# Substitutions in a minibinder against a gammaproteobacterial toxin

The binder covers a patch of β-strands on its target, a toxin from Gammaproteobacteria. The side chains on these strands are mostly hydrophobic, and they are bordered by the start of a helix and by a loop rich in acidic residues. The binder itself is a helical miniprotein of 63 residues.

Target sequence: MTDNAALYHLSVHAKQDLIQIRHYSKLNWGEIKAQRYLNILKQTLSFLALNPALGKKRIELGDDVFSFPCESHIIYYIKHHSNIVILAALHKRMVPKNHLSNER

Starting binder: MSVEEEVRRRVRKYHENRKEGSPTYEEAARLLAMTAYIESGESYEDLFEIAFEAYEELEAEDQ

A model of the two together, with the target as the first chain:
């Protein structure tokens, strides 16, 4: 079985993130909706593998690091050789749009 | 420049550009360490420790 198309690779942490997303989704929405959400995420990962420049460049994380929103999560990935490596899938957070907080 | 120096430089850049909604320190340290691991082959655990300590140092400076 040989794959000649552009591929994504899951880092250890990204794999753990997807497992946790599936568990959370199953508990809150049930198996069918959880699987559907996971399929959307995986389709997005495949799409990014073929179109890596579509993400937002995140130079503060590395020269070829990008982020891309998908549903309730943000996908972080790096271009590496001819593929991408998925670094994480982090849950989106609400952000006040008109204000930068200087509190800790 | 060593891998350690590069990680510290990126941590500072992330810290200077972060805002509400940005990854937490632990999340950012994970991302930076994994990126540096992929680029260099150095130990992920060592790189994470460097990144996390650098973030803690920068937070202390802001006080």
């Amino acid at each position: 079985m040989t794959d000649n198309a552009a591929l994504y690779h899951l880092s250890v942490h990204a794999k753990q993130d997807l497992i946790q997303i599936r568990h959370y989704s199953k508990l809150n929405w049930g198996e069918i909706k959880a699987q559907r959400y996971l399929n959307i995420l995986k389709q997005t990962l495949s799409f990014l593998a073929l179109n890596p420049a579509l993400g937002k460049k995140r130079i503060e994380l590395g020269d070829d690091v990008f982020s891309f929103p998908c549903e309730s999560h943000i996908i972080y990935y790096i271009k590496h050789h001819s593929n991408i490596v998925i670094l994480a899938a982090l849950h989106k957070r609400m952000v006040p749009k008109n204000h930068l907080s200087n509190e800790r | 420049m060593s891998v350690e120096e590069e990680v510290r430089r990126r941590v500072r850049k992330y810290h200077e550009n972060r805002k509400e909604g940005s990854p937490t320190y632990e999340e950012a340290a994970r991302l930076l360490a994994m990126t540096a691991y992929i680029e260099s082959g150095e130990s992920y655990e060592d790189l994470f420790e460097i990144a996390f300590e650098a973030y803690e140092e920068l937070e202390a400076e802001d006080q």

All structures and effects described here come from computational predictions assessed at the interface, and none is measured.

In the starting design, helix 2 of the binder lies across the strands, helix 1 meets the acidic loop at target I59 to G62, and helix 3 reaches target H13. Each step makes one substitution in the template, meaning the best design so far, and is compared with it. The substituted residue is always the binder's.

Step 1. E59H replaces a glutamate in helix 3 that has no stable contact with the target. The variant's predicted affinity seems about the same as the template's. The histidine finds no partner either, which probably explains why removing the negative charge matters so little. The starting design remains the template.

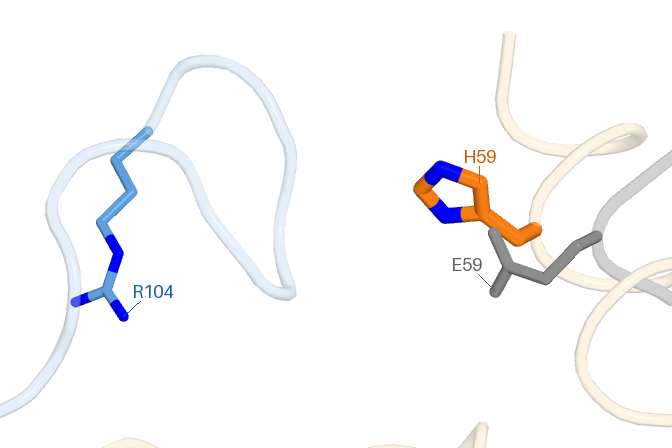
E59H beside target R104, with the old side chain in gray, the new one in orange and the target residue in blue. The close-ups each come from a single predicted structure, whose polar contacts are dashed; the description keeps to bonds found in a majority of the models.

Step 2. E39R reverses a charge in helix 2, where the glutamate only grazes target D63 and I78. The variant is modelled to associate about as readily as the template, which stays. The arginine forms a salt bridge with target D64 and a hydrogen bond to the backbone of target D63. Binder R10 also pairs with D63, while binder K13 loses contact with target I59. The charges look well matched, yet the new contacts bring no clear net benefit.

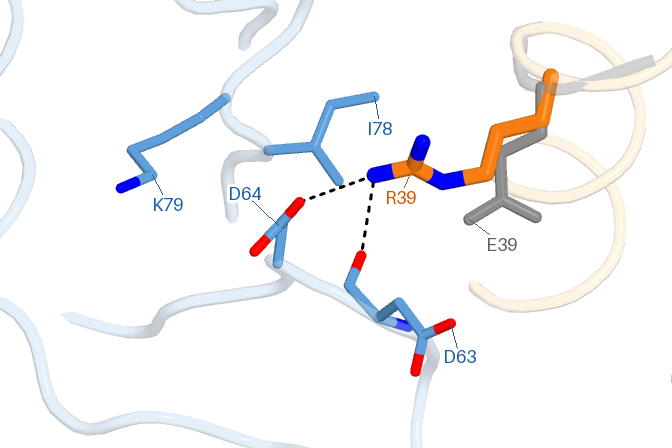
E39R with target D63, D64, I78 and K79.

Step 3. E27Y puts an aromatic ring in helix 2, replacing a glutamate that rests on target L90 and forms a salt bridge with target R93. The computed verdict is a loss, so E27 stays. The variant cannot be placed reliably on the target, leaving no new contacts to interpret. Tyrosine may simply be too bulky here.

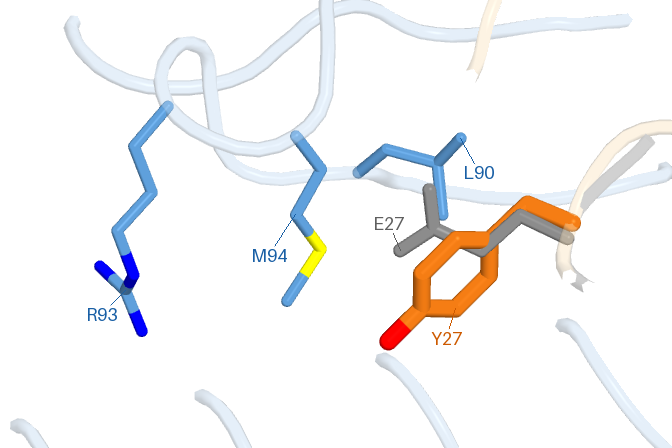
E27Y with target L90, R93 and M94.

Step 4. R30I removes a helix 2 arginine that lies against target H13 and pairs with target D17. With it, the binder is predicted to bind less avidly, and R30 is retained. Again the modelled arrangement is uncertain. A plausible reading is that a short, branched hydrocarbon supplies neither the reach nor the charge of arginine.

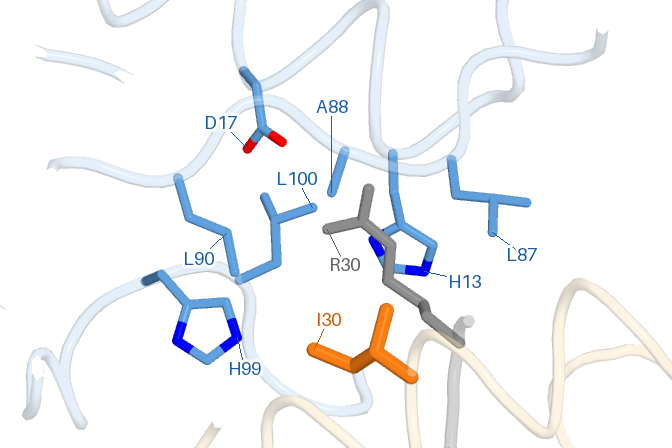
R30I among target residues including H13, D17, L87 and L90.

Step 5. E6I changes a helix 1 glutamate that makes no lasting contact with the target. Computed affinity appears essentially unchanged, and so the template stands. The isoleucine is just as unengaged, and added hydrophobicity presumably offers little without a surface to bury it against.

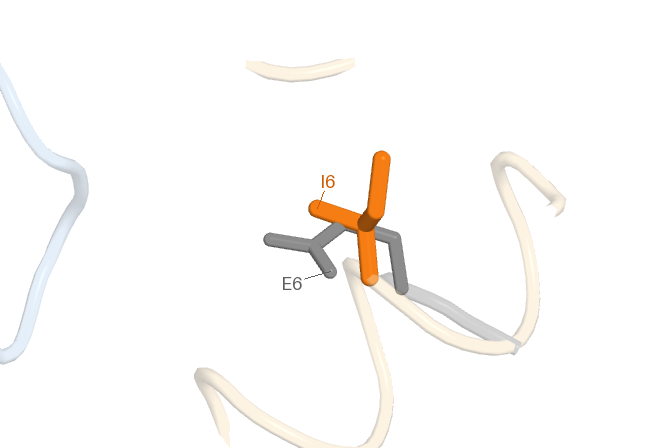
E6I, with no target residue near enough to be drawn.

Step 6. G21L adds a side chain in the loop between helices 1 and 2, where the glycine brushes target R93 and V95. The variant is expected to associate about as readily as the template and is set aside. The leucine settles on no target residue, and binder P23 loses its contact with target L90. The loop seems to tolerate this small rearrangement.

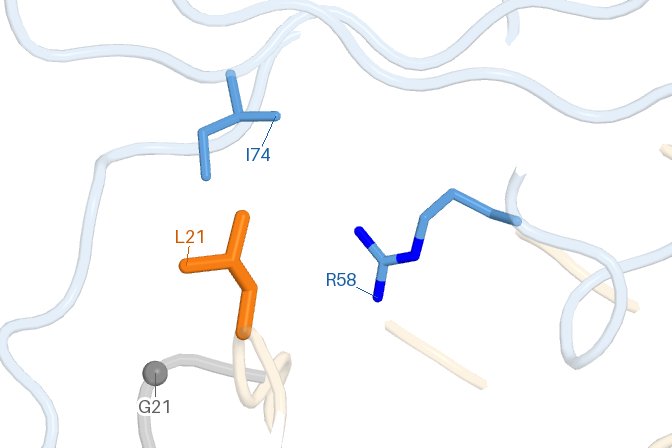
G21L with target R58 and I74, the old binder laid onto the new pose.

Step 7. R18H alters the same loop at an arginine with no regular partner on the target. The predicted verdict is neutral, and R18 stays. Histidine gains no partner, suggesting that the interface depends little on this side chain.

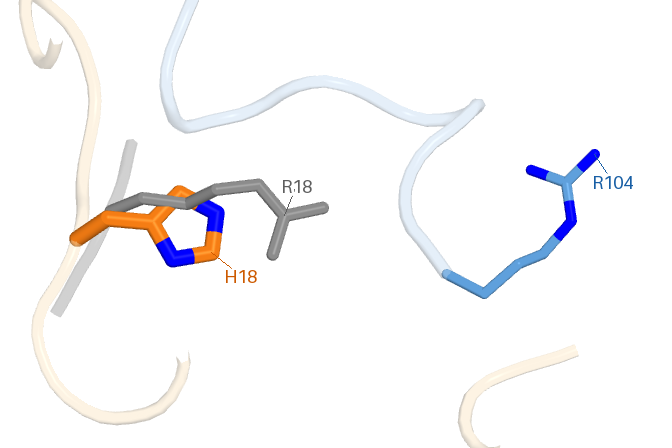
R18H beside target R104.

Step 8. E20V replaces a loop glutamate that leans on target P96. By the prediction, the binder may well bind just as before, so the template is unchanged. Valine gives up that contact and only skims target V95 and K97. The contact with P96 therefore seems to contribute little.

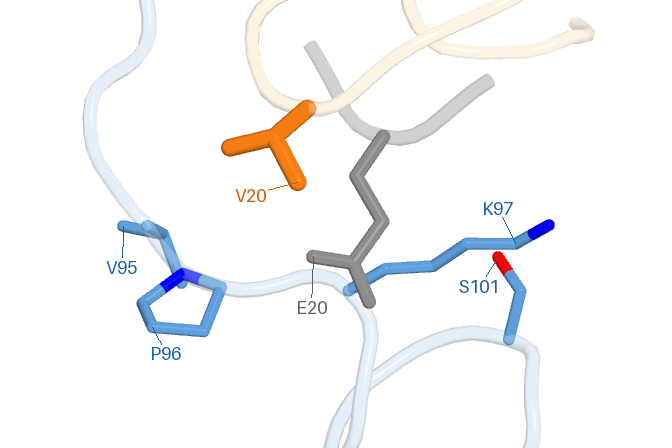
E20V with target V95, P96, K97 and S101.

Step 9. Y25P replaces a tyrosine at the start of helix 2 that does not consistently touch the target. The variant's predicted affinity is higher, and it becomes the template. Proline does not engage the target either, so contacts do not explain the gain. Proline restricts the backbone and often suits the first turn of a helix, so it may help hold helix 2 and the preceding loop in position.

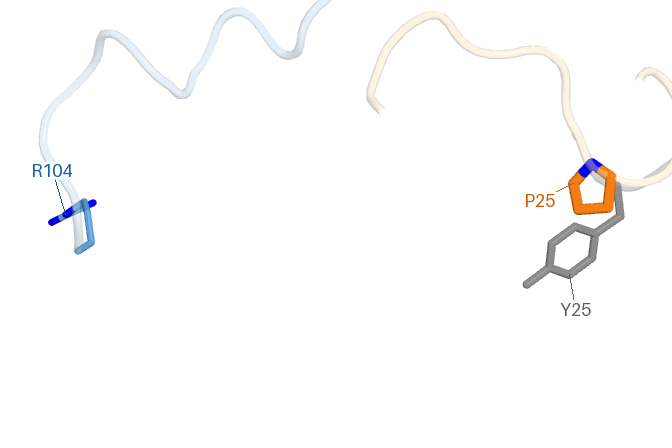
Y25P beside target R104.

Step 10. L31I changes a helix 2 leucine in the middle of the interface, nestled against target L61, Y76 and L87. This variant is modelled to associate more readily than the template, and the substitution is carried forward. Isoleucine keeps target L61 and Y76 but meets A88 in place of L87. The two side chains are equal in size and differ in where they branch, so a better fit to the hydrophobic patch is the likely cause.

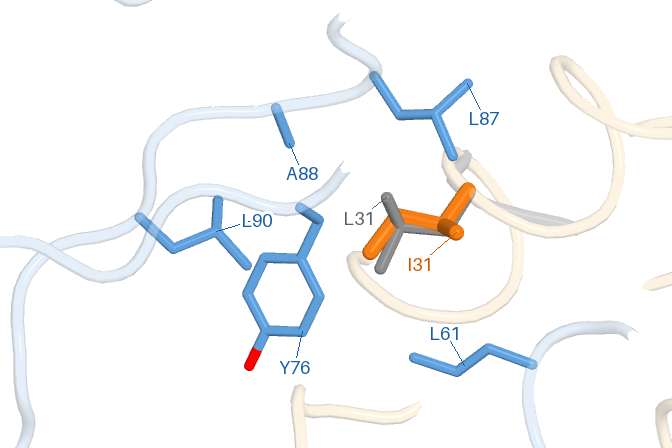
L31I with target L61, Y76, L87, A88 and L90.

Step 11. T24L replaces the loop threonine just before helix 2, which lightly touches target R93. The computed verdict is neutral, and T24 stays. Leucine lies against target M94 and P96, and its backbone forms a hydrogen bond with that of M94. The binder shifts, and its E20, G21 and S22 gain hydrogen bonds to target R58, Y76 and E60, respectively. Meanwhile binder R30 loses its salt bridge with target D17, so gains and costs may cancel.

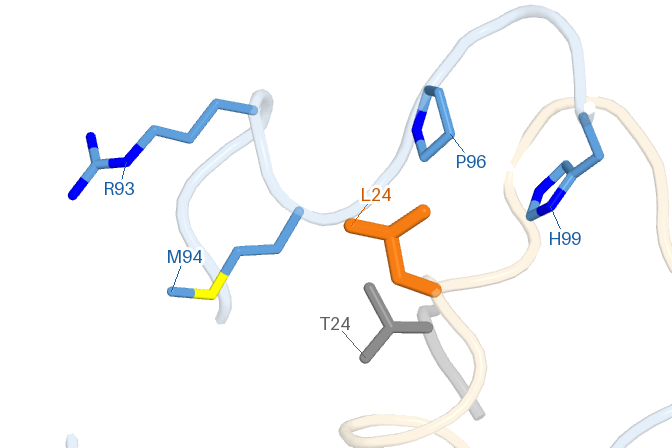
T24L with target R93, M94, P96 and H99.

Step 12. A29L enlarges a helix 2 alanine that has no persistent target contact. With it, the binder is predicted to bind more avidly, and this variant is the new template. Leucine reaches target L100, probably burying hydrophobic surface that alanine is too short to cover. Around target H13, binder R30 gains packing that the previous template lacks, while binder Y44 loses its hydrogen bond, so the effect may not be purely local.

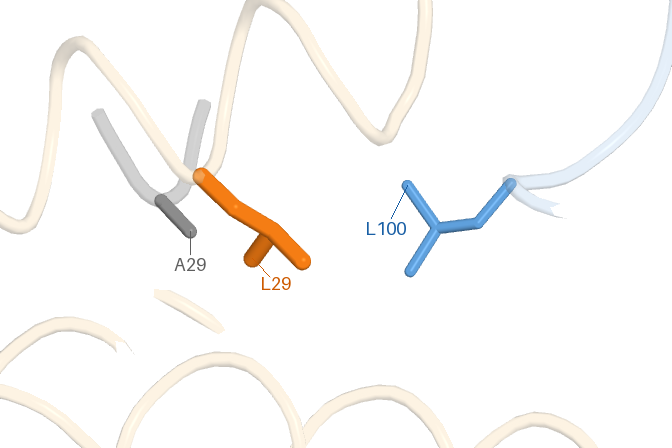
A29L beside target L100.

Step 13. E20D shortens the loop glutamate, which in this template only grazes target M94, V95 and P96. Predicted affinity seems level with the template's, and E20 is kept. Aspartate rests on target P96, and binder R9 gains a salt bridge with target D63. As with valine in step 8, the identity of this side chain appears to matter little.

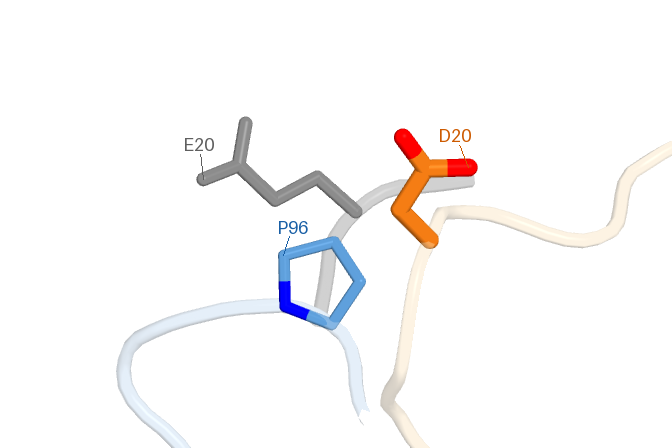
E20D with target P96, the old binder laid onto the new pose.

Step 14. T24P replaces the loop threonine, which now sits against target R93. The variant is expected to associate about as readily as the template and is not adopted. Proline contacts target M94, as does binder E27, which loses its salt bridge with target R93. This looks like an even exchange of contacts.

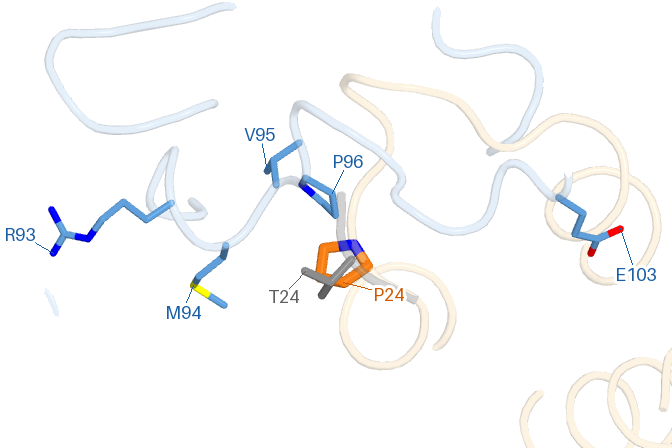
T24P with target R93, M94, V95, P96 and E103.

Step 15. E27Q removes the charge but keeps the shape of the helix 2 glutamate that touches target L90 and pairs with target R93. The predicted verdict is neutral, so the template stands. Glutamine holds on to L90 without the salt bridge. This suggests that the charge is dispensable, and that the loss with tyrosine in step 3 has more to do with shape.

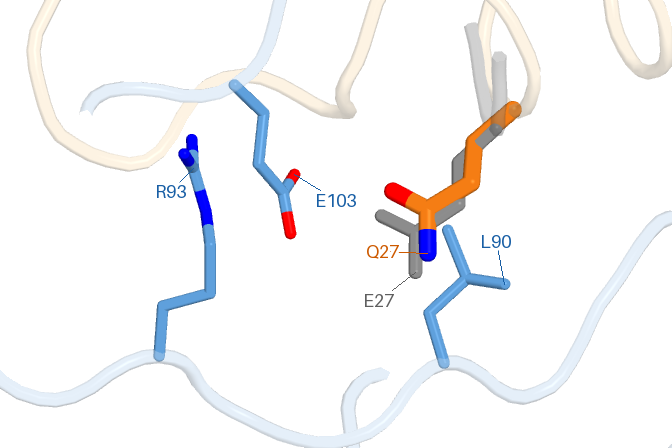
E27Q with target L90, R93 and E103.

Step 16. E27V puts a short, β-branched residue in place of that same glutamate, the partner of target L90 and R93. The binder is now predicted to bind far less avidly, and E27 stays. Valine still touches L90, but the binder shifts and its I31 loses contact with target A88. The missing salt bridge is an unlikely explanation, since glutamine lacks it too. More probably, branching next to the backbone, which helices accommodate poorly, disturbs how helix 2 sits on the strands.

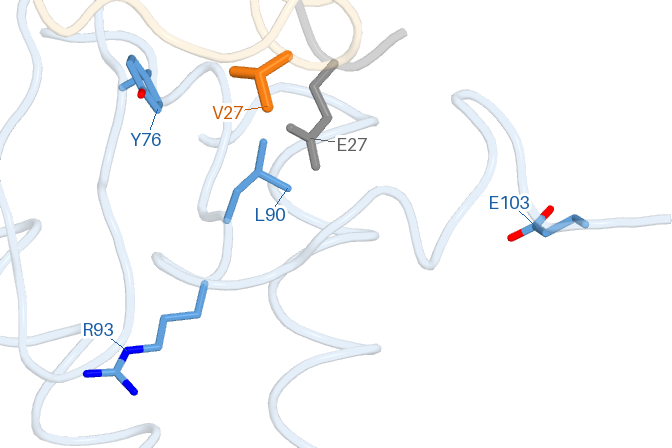
E27V with target Y76, L90, R93 and E103.

Step 17. E39K reverses the charge of a helix 2 glutamate that makes only glancing contact with target I78. The variant's predicted affinity is far higher, and it becomes the template. Lysine forms a salt bridge with target D64. Binder R10 also pairs with D64 and hydrogen-bonds to the backbone of target L61, binder I38 gains target I78, and binder K13 loses target I59. Positive charge should suit the acidic loop, but arginine also reaches D64 in step 2 without benefit. The difference may lie in how lysine lets its neighbours settle, or in the substitutions the template has acquired since then, and these steps cannot separate the two.

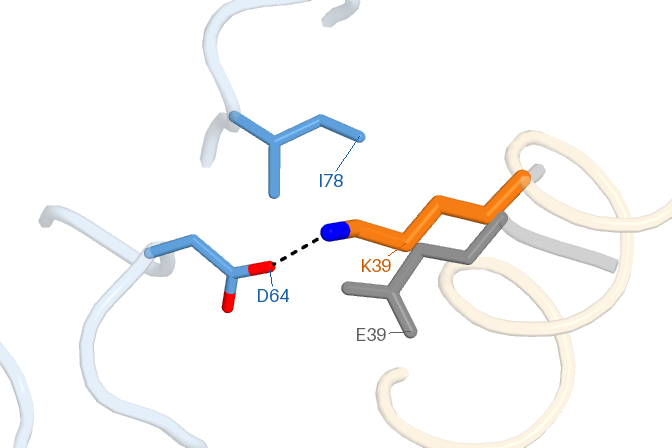
E39K with target D64 and I78.

Step 18. E26L replaces a glutamate early in helix 2 that has no settled contact with the target. The variant is modelled to associate about as readily as the template, which is retained. Unlike the leucine at position 29, this one finds no lasting partner, which probably explains the lack of effect.

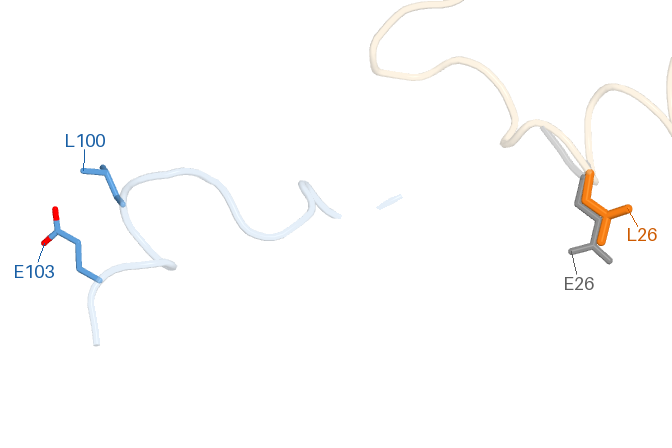
E26L with target L100 and E103.

Step 19. E26W puts a much larger side chain in place of the same unengaged glutamate. The computed verdict is neutral, and E26 stays. Even tryptophan makes no stable target contact, suggesting that this position lies outside the working interface.

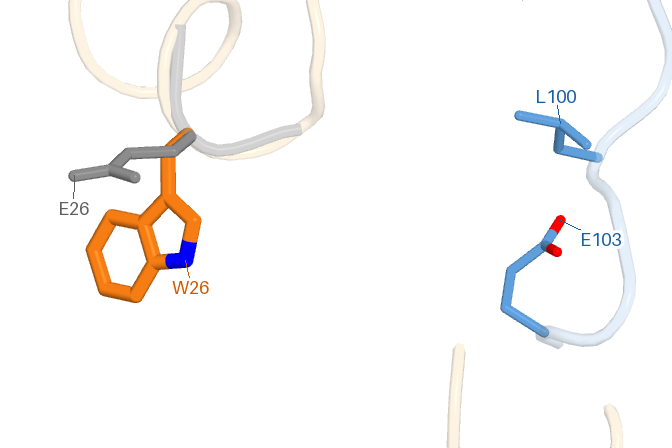
E26W with target L100 and E103.

The best design overall is the template from step 17, which carries Y25P/A29L/L31I/E39K. It is predicted to bind far better than the starting design, and its interface is modelled with confidence.

Final binder: MSVEEEVRRRVRKYHENRKEGSPTPEEALRILAMTAYIKSGESYEDLFEIAFEAYEELEAEDQ

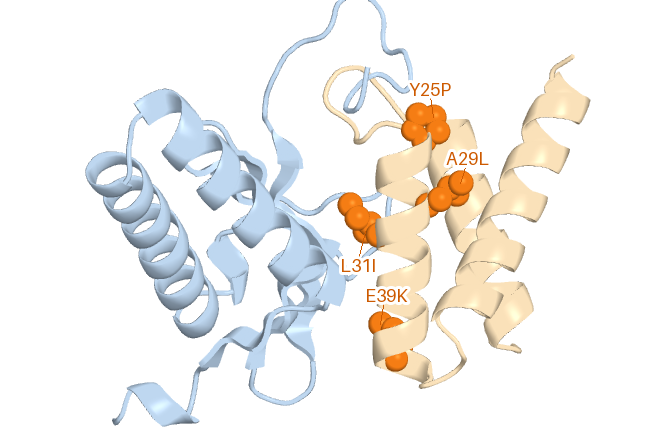
The whole final complex, with the target in pale blue, the binder in pale orange and the side chains that differ from the start as orange spheres.

What this target wants from a binder, as far as the predictions show, is first a closely fitted hydrophobic face on helix 2. They favor isoleucine over leucine at binder position 31, against target L61, Y76 and A88, and leucine over alanine at position 29, where it can reach target L100. Binder L32 on target L61, binder M34 on target S11, H13 and L87, and binder I38 on target I78, H80 and V85 complete this face. Binder P23 adds to it from the loop, although none of these four is varied here.

Beside the target's acidic loop, the predictions favor lysine at binder position 39. In the final model, binder K39 and R10 pair with target D64, and binder K13 pairs with target D63. Arginine at 39 brings no gain in the starting design, so a salt bridge alone is no guarantee. Proline is also favored at binder position 25, perhaps for its effect on the backbone.

At binder position 27, the predictions favor glutamate or glutamine against target L90, and at position 30, arginine against target H13. Neither E27 nor R30 keeps its original salt bridge in the final model, so their long, flexible shapes may matter more than their charges. The substitutions to avoid are tyrosine and especially valine at 27, and isoleucine at 30. Those tried at binder positions 6, 18, 20, 21, 24, 26 and 59 leave predicted binding about the same, even when they add contacts.